# A nanobody meets the GcrA cell cycle regulator

Our target is the GcrA cell cycle regulator from Bradyrhizobium, or possibly one domain of it: MSPASGRRQHDNMKASKPKEWSDLERRKLSAMSRRRYGAAEIAAALRRHVGSVKRMAREMGLLLKK

Our starting binder is this nanobody: QVQLQESGGGLVQAGGSLRLSCAASGRTSSINTMGWFRQAPGKEREFVTAIVWSDGYTNYADSVKGRFTISRDNAKNTAYLQMNSLKPEDTAVYYCAGIDFGPGGSVDVKRYWGQGTQVTVSS

Predicted starting complex, target first:
């Protein structure tokens, strides 16, 4: 019954995304960076705010086209 | 495989409104996201807004928040941009853009552009 142990971890299918980035999202970000997509386009494609995309790219050592 | 056609551009006075349309044709069933970019003379093309086709999730550039609204009509494969409270700095060629994701799990992403429609905001 403990909240930490008794709850299934599953994505919420509602409008908002989890704050944490999934492995698939990170791999798409990396692929789009190689193809020189801009941060704003990536943000739209991944349903993320532009600031979140830029922060994640920085954490991953990726350069994004403006 | 996908063609995008913008319409609705024109000349408008500052404070005025315009509504742009972007109709998609061809193999449109795989389109994930549609939106607009704009390019003013002597500047780089910049993101304006986008909408995710399946659920209507939207993203706006800070410079247009509260003034521009994107919407979609899935039956017509058309996205709309309502532009209100227009300013001279909104003057640009507006390009519709579409993004297609490959099959599930794919990291292949394709982007489509329209030909552009001119928006001119006079003071």
């Amino acid at each position: 019954m403990s909240p930490a142990s008794g709850r299934r971890q599953h994505d919420n299918m509602k409008a908002s995304k989890p704050k944490e980035w999934s492995d698939l999202e990170r791999r798409k970000l990396s692929a789009m960076s190689r193809r020189r997509y801009g941060a704003a386009e990536i943000a739209a494609a991944l349903r993320r705010h532009v600031g979140s995309v830029k922060r994640m790219a920085r954490e991953m050592g990726l350069l994004l086209k403006k | 495989q996908v063609q995008l056609q913008e319409s609705g551009g024109g000349l408008v006075q500052a404070g005025g409104s315009l509504r742009l349309s972007c109709a998609a044709s061809g193999r449109t069933s795989s389109i994930n996201t549609m939106g607009w970019f704009r390019q003013a003379p002597g500047k780089e093309r910049e993101f304006v807004t986008a909408i995710v086709w399946s659920d209507g999730y939207t993203n706006y550039a800070d410079s247009v928040k509260g003034r521009f609204t994107i919407s979609r009509d899935n039956a017509k494969n058309t996205a709309y941009l309502q532009m209100n409270s227009l300013k001279p700095e909104d003057t640009a060629v507006y390009y519709c853009a579409g993004i297609d994701f490959g099959p599930g799990g794919s990291v292949d992403v394709k982007r489509y552009w329209g030909q552009g429609t001119q928006v001119t905001v006079s003071s």

The site is mostly helical. One stretch of the target mixes the hydrophobic L24, A31 and M32 with the basic R27, K28 and R35. After Y37, in a loop, comes a helix where the acidic E41 sits among A40, A43, A44, A45 and L46. Then come the loop residues R47, R48 and H49, followed by V50 and, further along, K65.

Every structure and binding change here is a computer prediction, not an experimental observation. Numbering runs sequentially along each chain, without an antibody scheme. Each step mutates the best design so far and is judged against it. The starting nanobody cannot be placed reliably on the target, so we begin with no contacts to compare.

## The CDR3 and CDR2 loops

We start in the binder's CDR3 with I99->V, and predicted binding is essentially unchanged. Valine keeps isoleucine's branched, hydrophobic shape with one carbon fewer, and it only grazes the target's M32, Y37 and E41. Such light contact apparently adds little, and we keep I99.

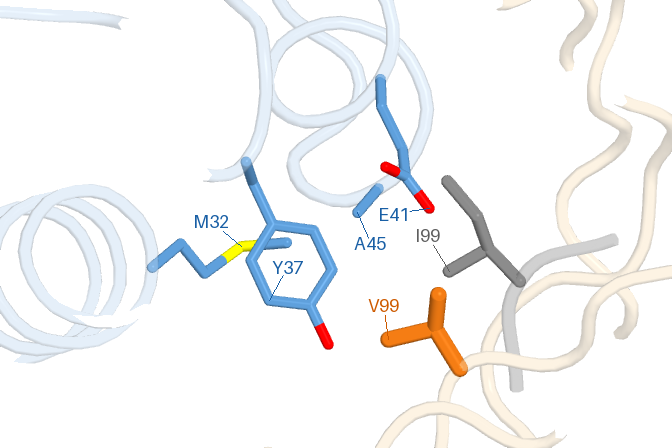
I99->V with target M32, Y37, E41 and A45; in the close-ups, the old side chain is gray, the new one orange and target residues blue. Throughout, dashed lines are the polar contacts of just the one model drawn; the text follows the consensus of the predictions, so the two can differ.

Next is R111->K, also in CDR3, which reduces predicted binding. Neither version has a dependable position on the target, so contacts cannot tell us why. Since lysine keeps the positive charge, we might infer that arginine's reach or its broad, flat tip matters.

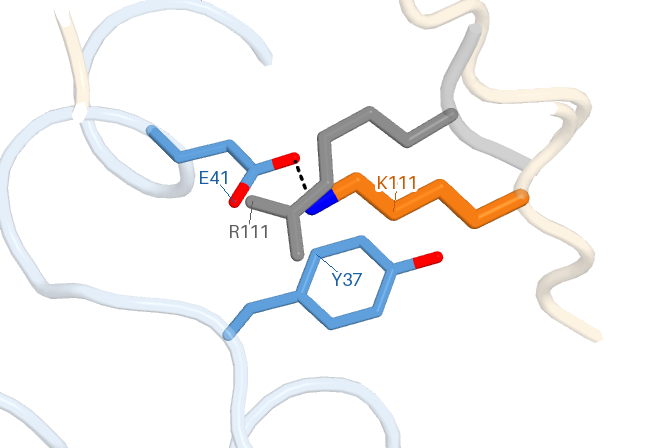
R111->K with target Y37 and E41.

Now take D55->E in CDR2 together with F101->S and V109->D in CDR3. Predicted binding is reduced, and the placement remains uncertain. This step lengthens an acid, removes an aromatic ring and puts a charge in place of a hydrophobic group, and we cannot separate those effects.

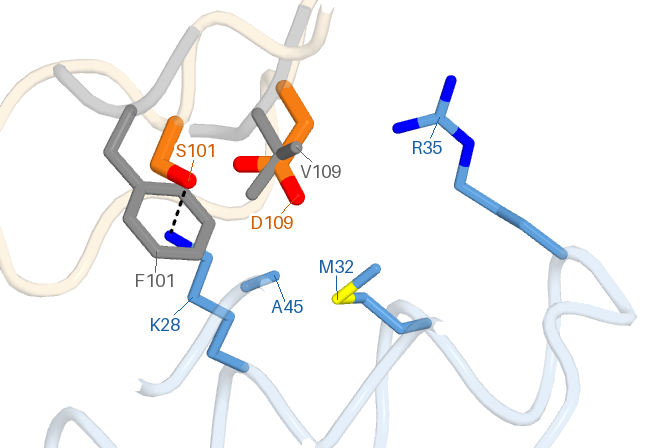
V109->D and F101->S, with the old binder laid onto the new pose, and target K28, M32, R35 and A45.

With D55->F alone, predicted binding is reduced. A small acid becomes a large nonpolar ring, so either the lost charge or the added bulk could be responsible. There are no trustworthy contacts to decide between them.

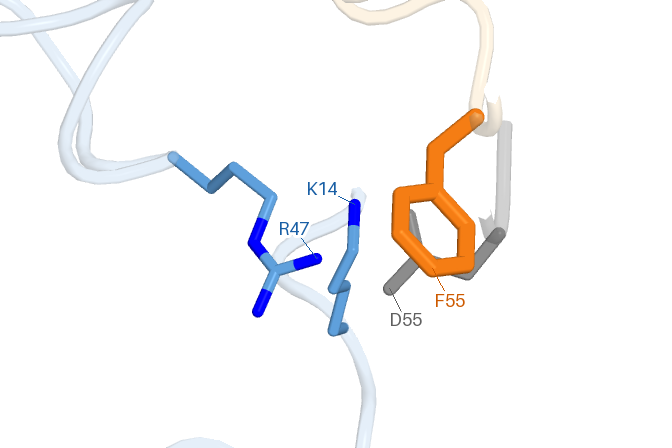
D55->F with target K14 and R47.

Further along CDR2, N59->H leaves predicted binding about where it was. The histidine rests against the target's A43 and A44. A ring seems to fit beside these small side chains without bringing an advantage, so N59 stays.

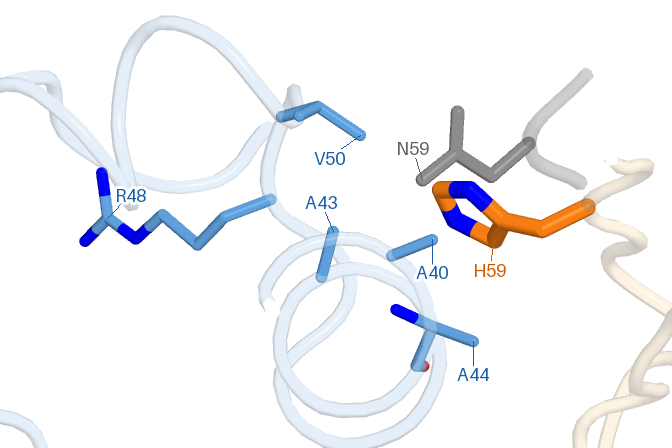
N59->H with target A40, A43, A44, R48 and V50.

Back in CDR3, we combine G105->D, V107->T and K110->Q, and predicted binding is effectively unchanged. The binder's T107 lies against target R27, while D105 brushes target L24 and R27, and Q110 skims target Y37. You might expect the new acid to pair with that arginine, but no salt bridge appears. We still have our starting design.

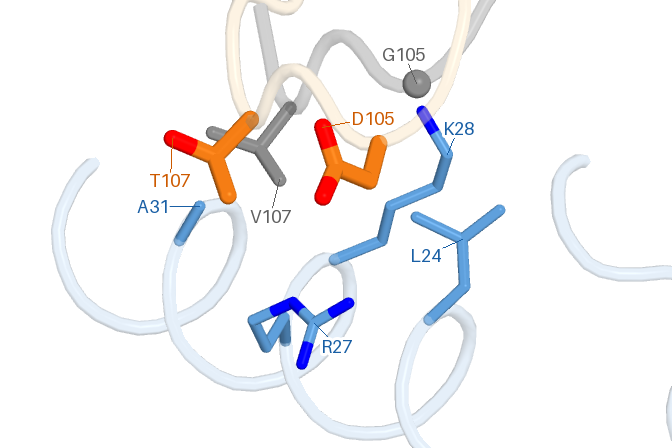
V107->T and G105->D with target L24, R27, K28 and A31.

The next CDR3 mutation is V109->I, and predicted binding is improved. Where the valine design had no reliable placement, I109 now nestles against the target's K28 and M32, and its backbone hydrogen-bonds to target R35. The extra carbon plausibly gives a better fit to methionine and the hydrocarbon stem of lysine. This becomes the best design so far.

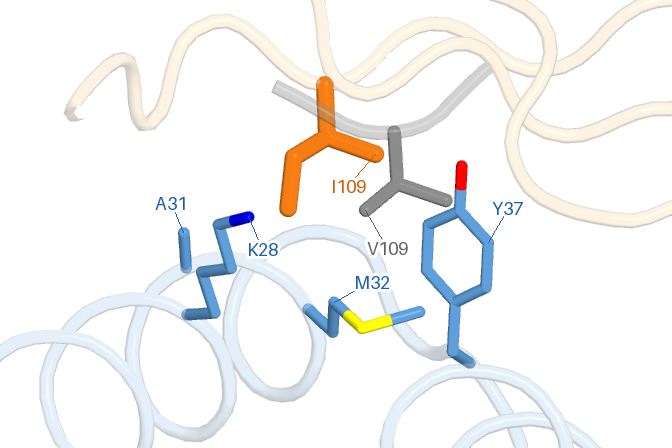
V109->I with target K28, A31, M32 and Y37.

## From the target's Y37 to R47

On that background, R111->E in CDR3 reduces predicted binding. The binder's R111 lies against target Y37 and forms a salt bridge with target E41, whereas the mutant cannot be placed with confidence. Setting one acid opposite another is a likely cost. Remember, though, that lysine also fell short, so charge is probably only part of what arginine supplies.

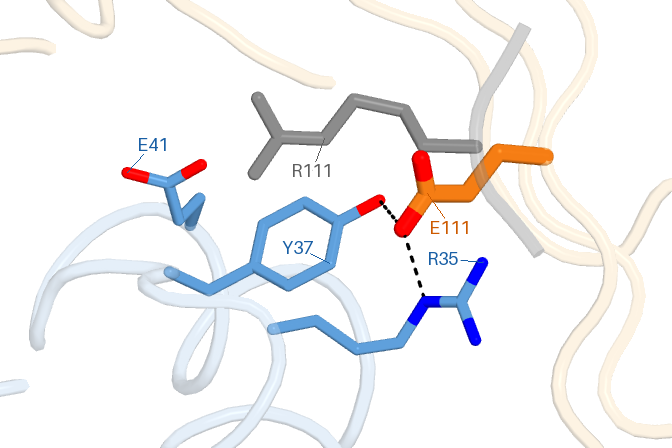
R111->E with target R35, Y37 and E41.

In CDR2 we try D55->W, and predicted binding is greatly reduced. The aspartate sits against target R47 and makes a salt bridge with it. Tryptophan cannot make that bridge, and the complex loses its defined arrangement. Together with the phenylalanine result, this suggests that a small acid suits the position better than an aromatic ring.

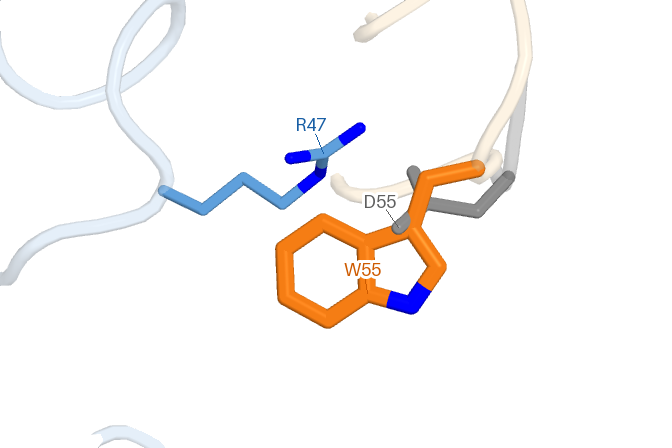
D55->W, with the variant laid onto the earlier design's pose, and target R47.

Staying in CDR2, N59->T improves predicted binding. Asparagine hydrogen-bonds to the backbone of target A40 and contacts target A44; threonine lies against both A43 and A44. Its compact shape and methyl group may suit this alanine surface, since histidine reached the same residues without benefit.

The binder also shifts. Its framework E44 gains a salt bridge with target K65, its F47 meets target A44, and its Y57 hydrogen-bonds to the backbone of target R47. Meanwhile binder D55 loses its packing against target R47, and binder I99 comes away from target Y37 and E41. The gain may belong to that whole rearrangement. We carry T59 forward with I109.

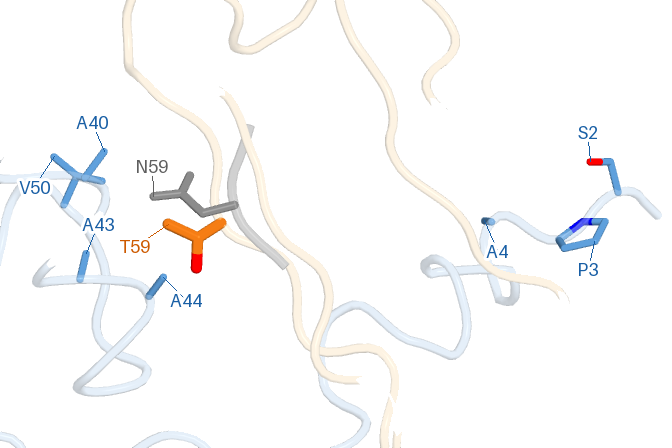
N59->T with target S2, P3, A4, A40, A43, A44 and V50.

After S54->D, also in CDR2, predicted binding is much the same. Serine has no consistent contact with the target, while aspartate forms a salt bridge with target R47. Why doesn't that help? Perhaps the cost of drawing the charges out of water offsets their attraction. We keep S54.

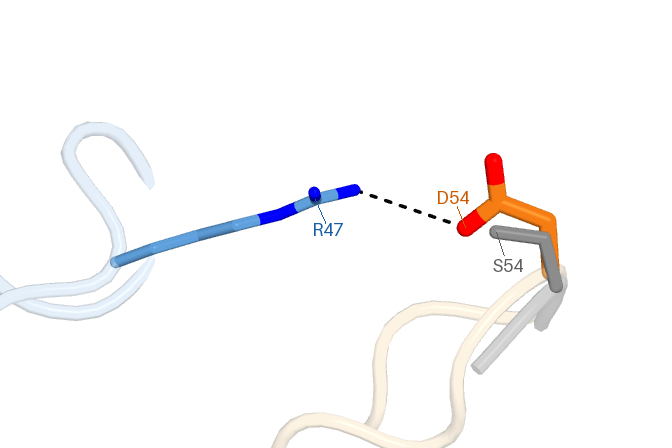
S54->D with target R47.

## Across the two helices

Now we make G56->H in CDR2 with F101->L and G102->R in CDR3, and predicted binding is sharply reduced. Beforehand, the binder's F101 rests on target E41, A44 and A45, and its backbone hydrogen-bonds to target K28. Binder G102 just reaches that lysine, and G56 has no lasting contact. Afterward there is no reliable placement. Losing the ring, restricting two flexible positions or adding positive charge near a lysine could each contribute.

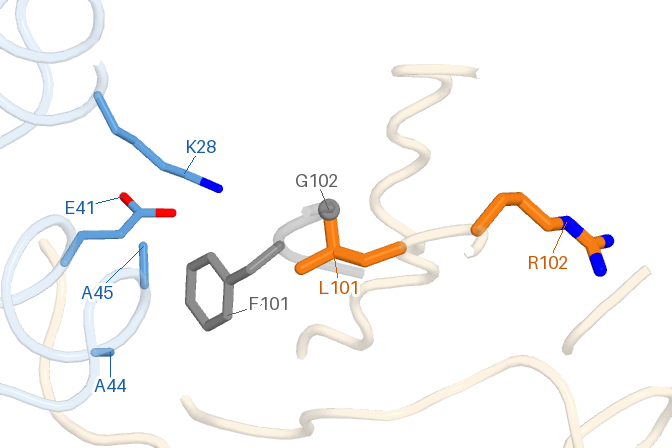
F101->L and G102->R, with the variant laid onto the earlier design's pose, and target K28, E41, A44 and A45.

Combining T59->I in CDR2 with S106->R and I109->S in CDR3 strongly reduces predicted binding. All three original residues are engaged: T59 with target A43 and A44, S106 through a backbone hydrogen bond to target K28, and I109 with target M32 and Y37. The mutant's position is uncertain. Serine seems a poor substitute in a hydrophobic contact, but this step cannot single it out.

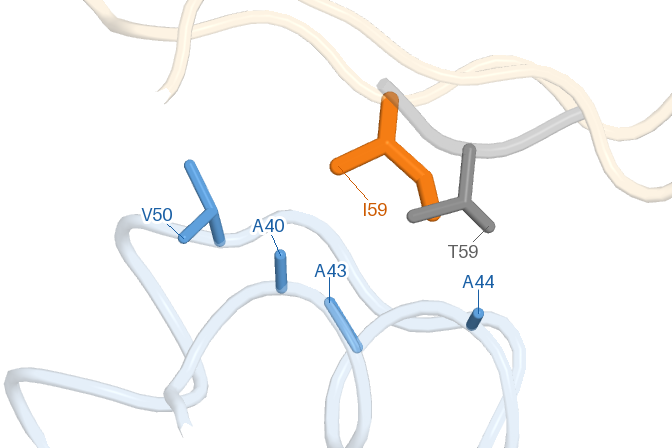
T59->I with target A40, A43, A44 and V50.

## Around the target's R47 and K28

With V52->E in CDR2, predicted binding is greatly reduced. Valine leans against target R47, and the glutamate variant has no dependable placement. An acid beside an arginine sounds attractive, so simple charge matching does not explain this. Possibly the carboxylate lands where it can find neither enough water nor a well-aligned partner.

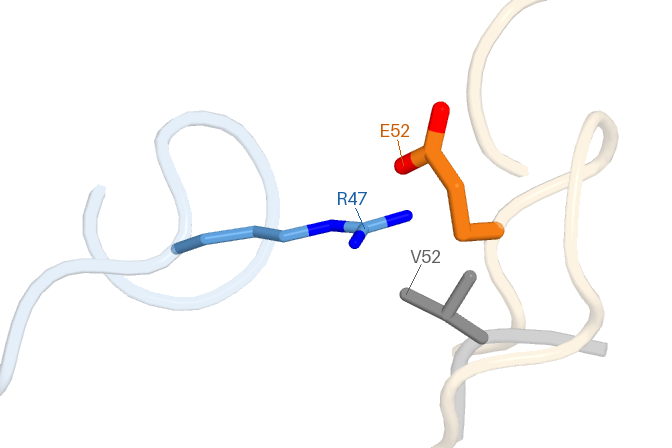
V52->E with target R47.

Over in CDR3, G104->S leaves predicted binding about unchanged. Glycine lightly touches target L24 and K28. In the mutant, the backbones of both S104 and its neighbor P103 hydrogen-bond to target K28, while binder F47 loses contact with target A44. These changes may cancel, and G104 stays.

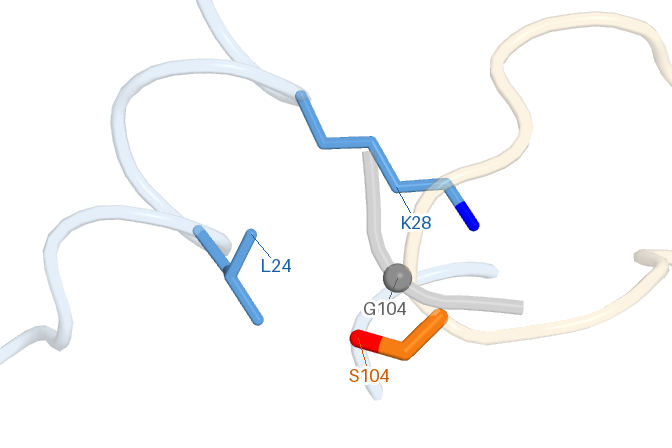
G104->S with target L24 and K28.

Next door, P103->N reduces predicted binding by a wide margin. Proline only grazes target K28, asparagine makes no consistent contact, and binder F47 again leaves target A44. Those small differences hardly account for the result. Proline restricts the backbone, so its job may be to hold CDR3 in shape.

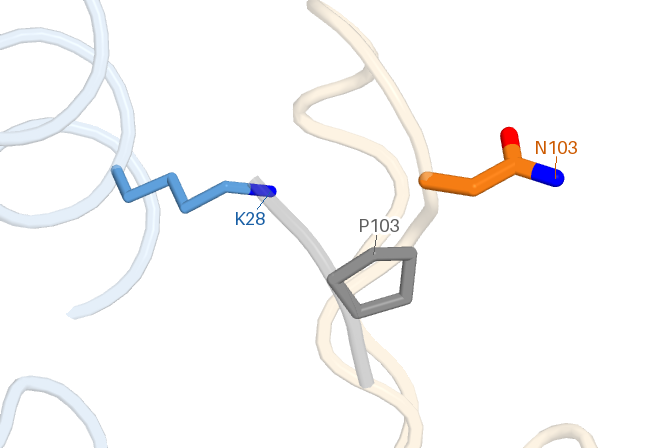
P103->N with target K28.

Now we combine V52->R in CDR2 with V107->T and K110->E in CDR3, and predicted binding is improved. R52 keeps valine's contact with target R47 and adds a hydrogen bond to the backbone of target A45. Arginine has a long stem and can donate to a backbone carbonyl, which a charged glutamate cannot, and that may outweigh having a like charge nearby. Binder position 107 trades target A31, M32 and R35 for R27, and E110 brushes target Y37, where K110 had no regular partner.

The binder shifts again. Its N32, in CDR1, meets target A45, and its Y57 settles against target A44 and R48 while giving up the hydrogen bond to the R47 backbone. Binder F47 leaves target A44, and binder D62 loses a salt bridge with target K54. V107->T appeared earlier in a neutral combination, but on a different background, so no single mutation gets the credit. We keep all three.

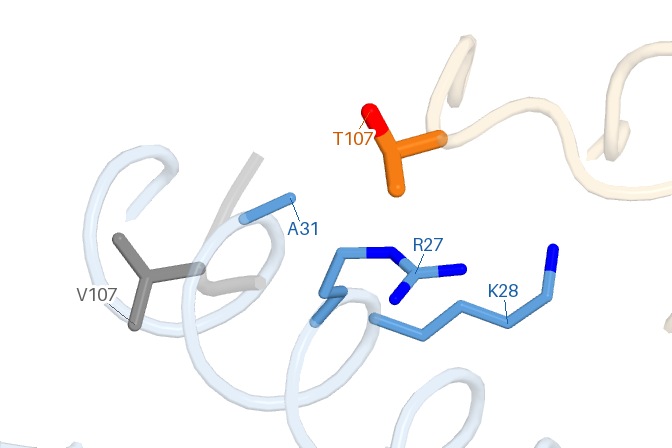
V107->T, with the old binder laid onto the new pose, and target R27, K28 and A31.

## The whole interface

The best design overall carries V52->R, N59->T, V107->T, V109->I and K110->E. Its predicted binding is greatly improved over the start, and its interface is modelled with confidence.

Here is its sequence: QVQLQESGGGLVQAGGSLRLSCAASGRTSSINTMGWFRQAPGKEREFVTAIRWSDGYTTYADSVKGRFTISRDNAKNTAYLQMNSLKPEDTAVYYCAGIDFGPGGSTDIERYWGQGTQVTVSS

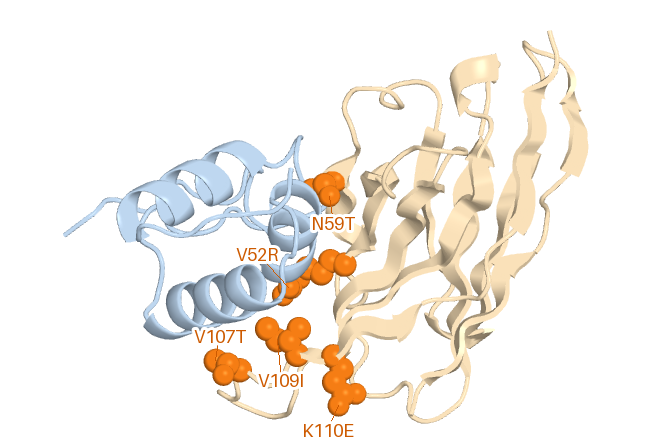
The final complex, with the target pale blue, the binder pale orange and the side chains that differ from the start as orange spheres.

So what does this target want? In CDR3, the predictions favor substantial hydrophobic side chains. Binder I109 covers target A31, M32 and Y37 and hydrogen-bonds through its backbone to R35. Binder F101 now lies against target K28, M32 and L46, and I99 against target Y37 and E41. Position 111 favors arginine, which rests on that tyrosine and pairs with that glutamate. Binder S106 and T107 engage target K28 and R27, respectively.

In CDR2, the predictions favor a compact threonine at 59, which fits target A40, A43 and A44 and hydrogen-bonds to the A40 backbone. Target R47 is met by a small acid at 55, an arginine at 52 and the aromatic Y57, which also hydrogen-bonds to the backbone of target R48. The framework contributes rings too, with binder F37 and F47 both against target E41.

The predictions argue against aromatics at binder position 55, glutamate at 52, lysine or glutamate at 111, and asparagine in place of P103. Replacing F101 or making 109 polar also looks risky, although that evidence comes only from combined mutations. And an extra salt bridge or hydrogen bond is no guarantee of better predicted binding. What the predictions favor is a close fit to the target's helices, with D55 and R111 keeping their charged partners.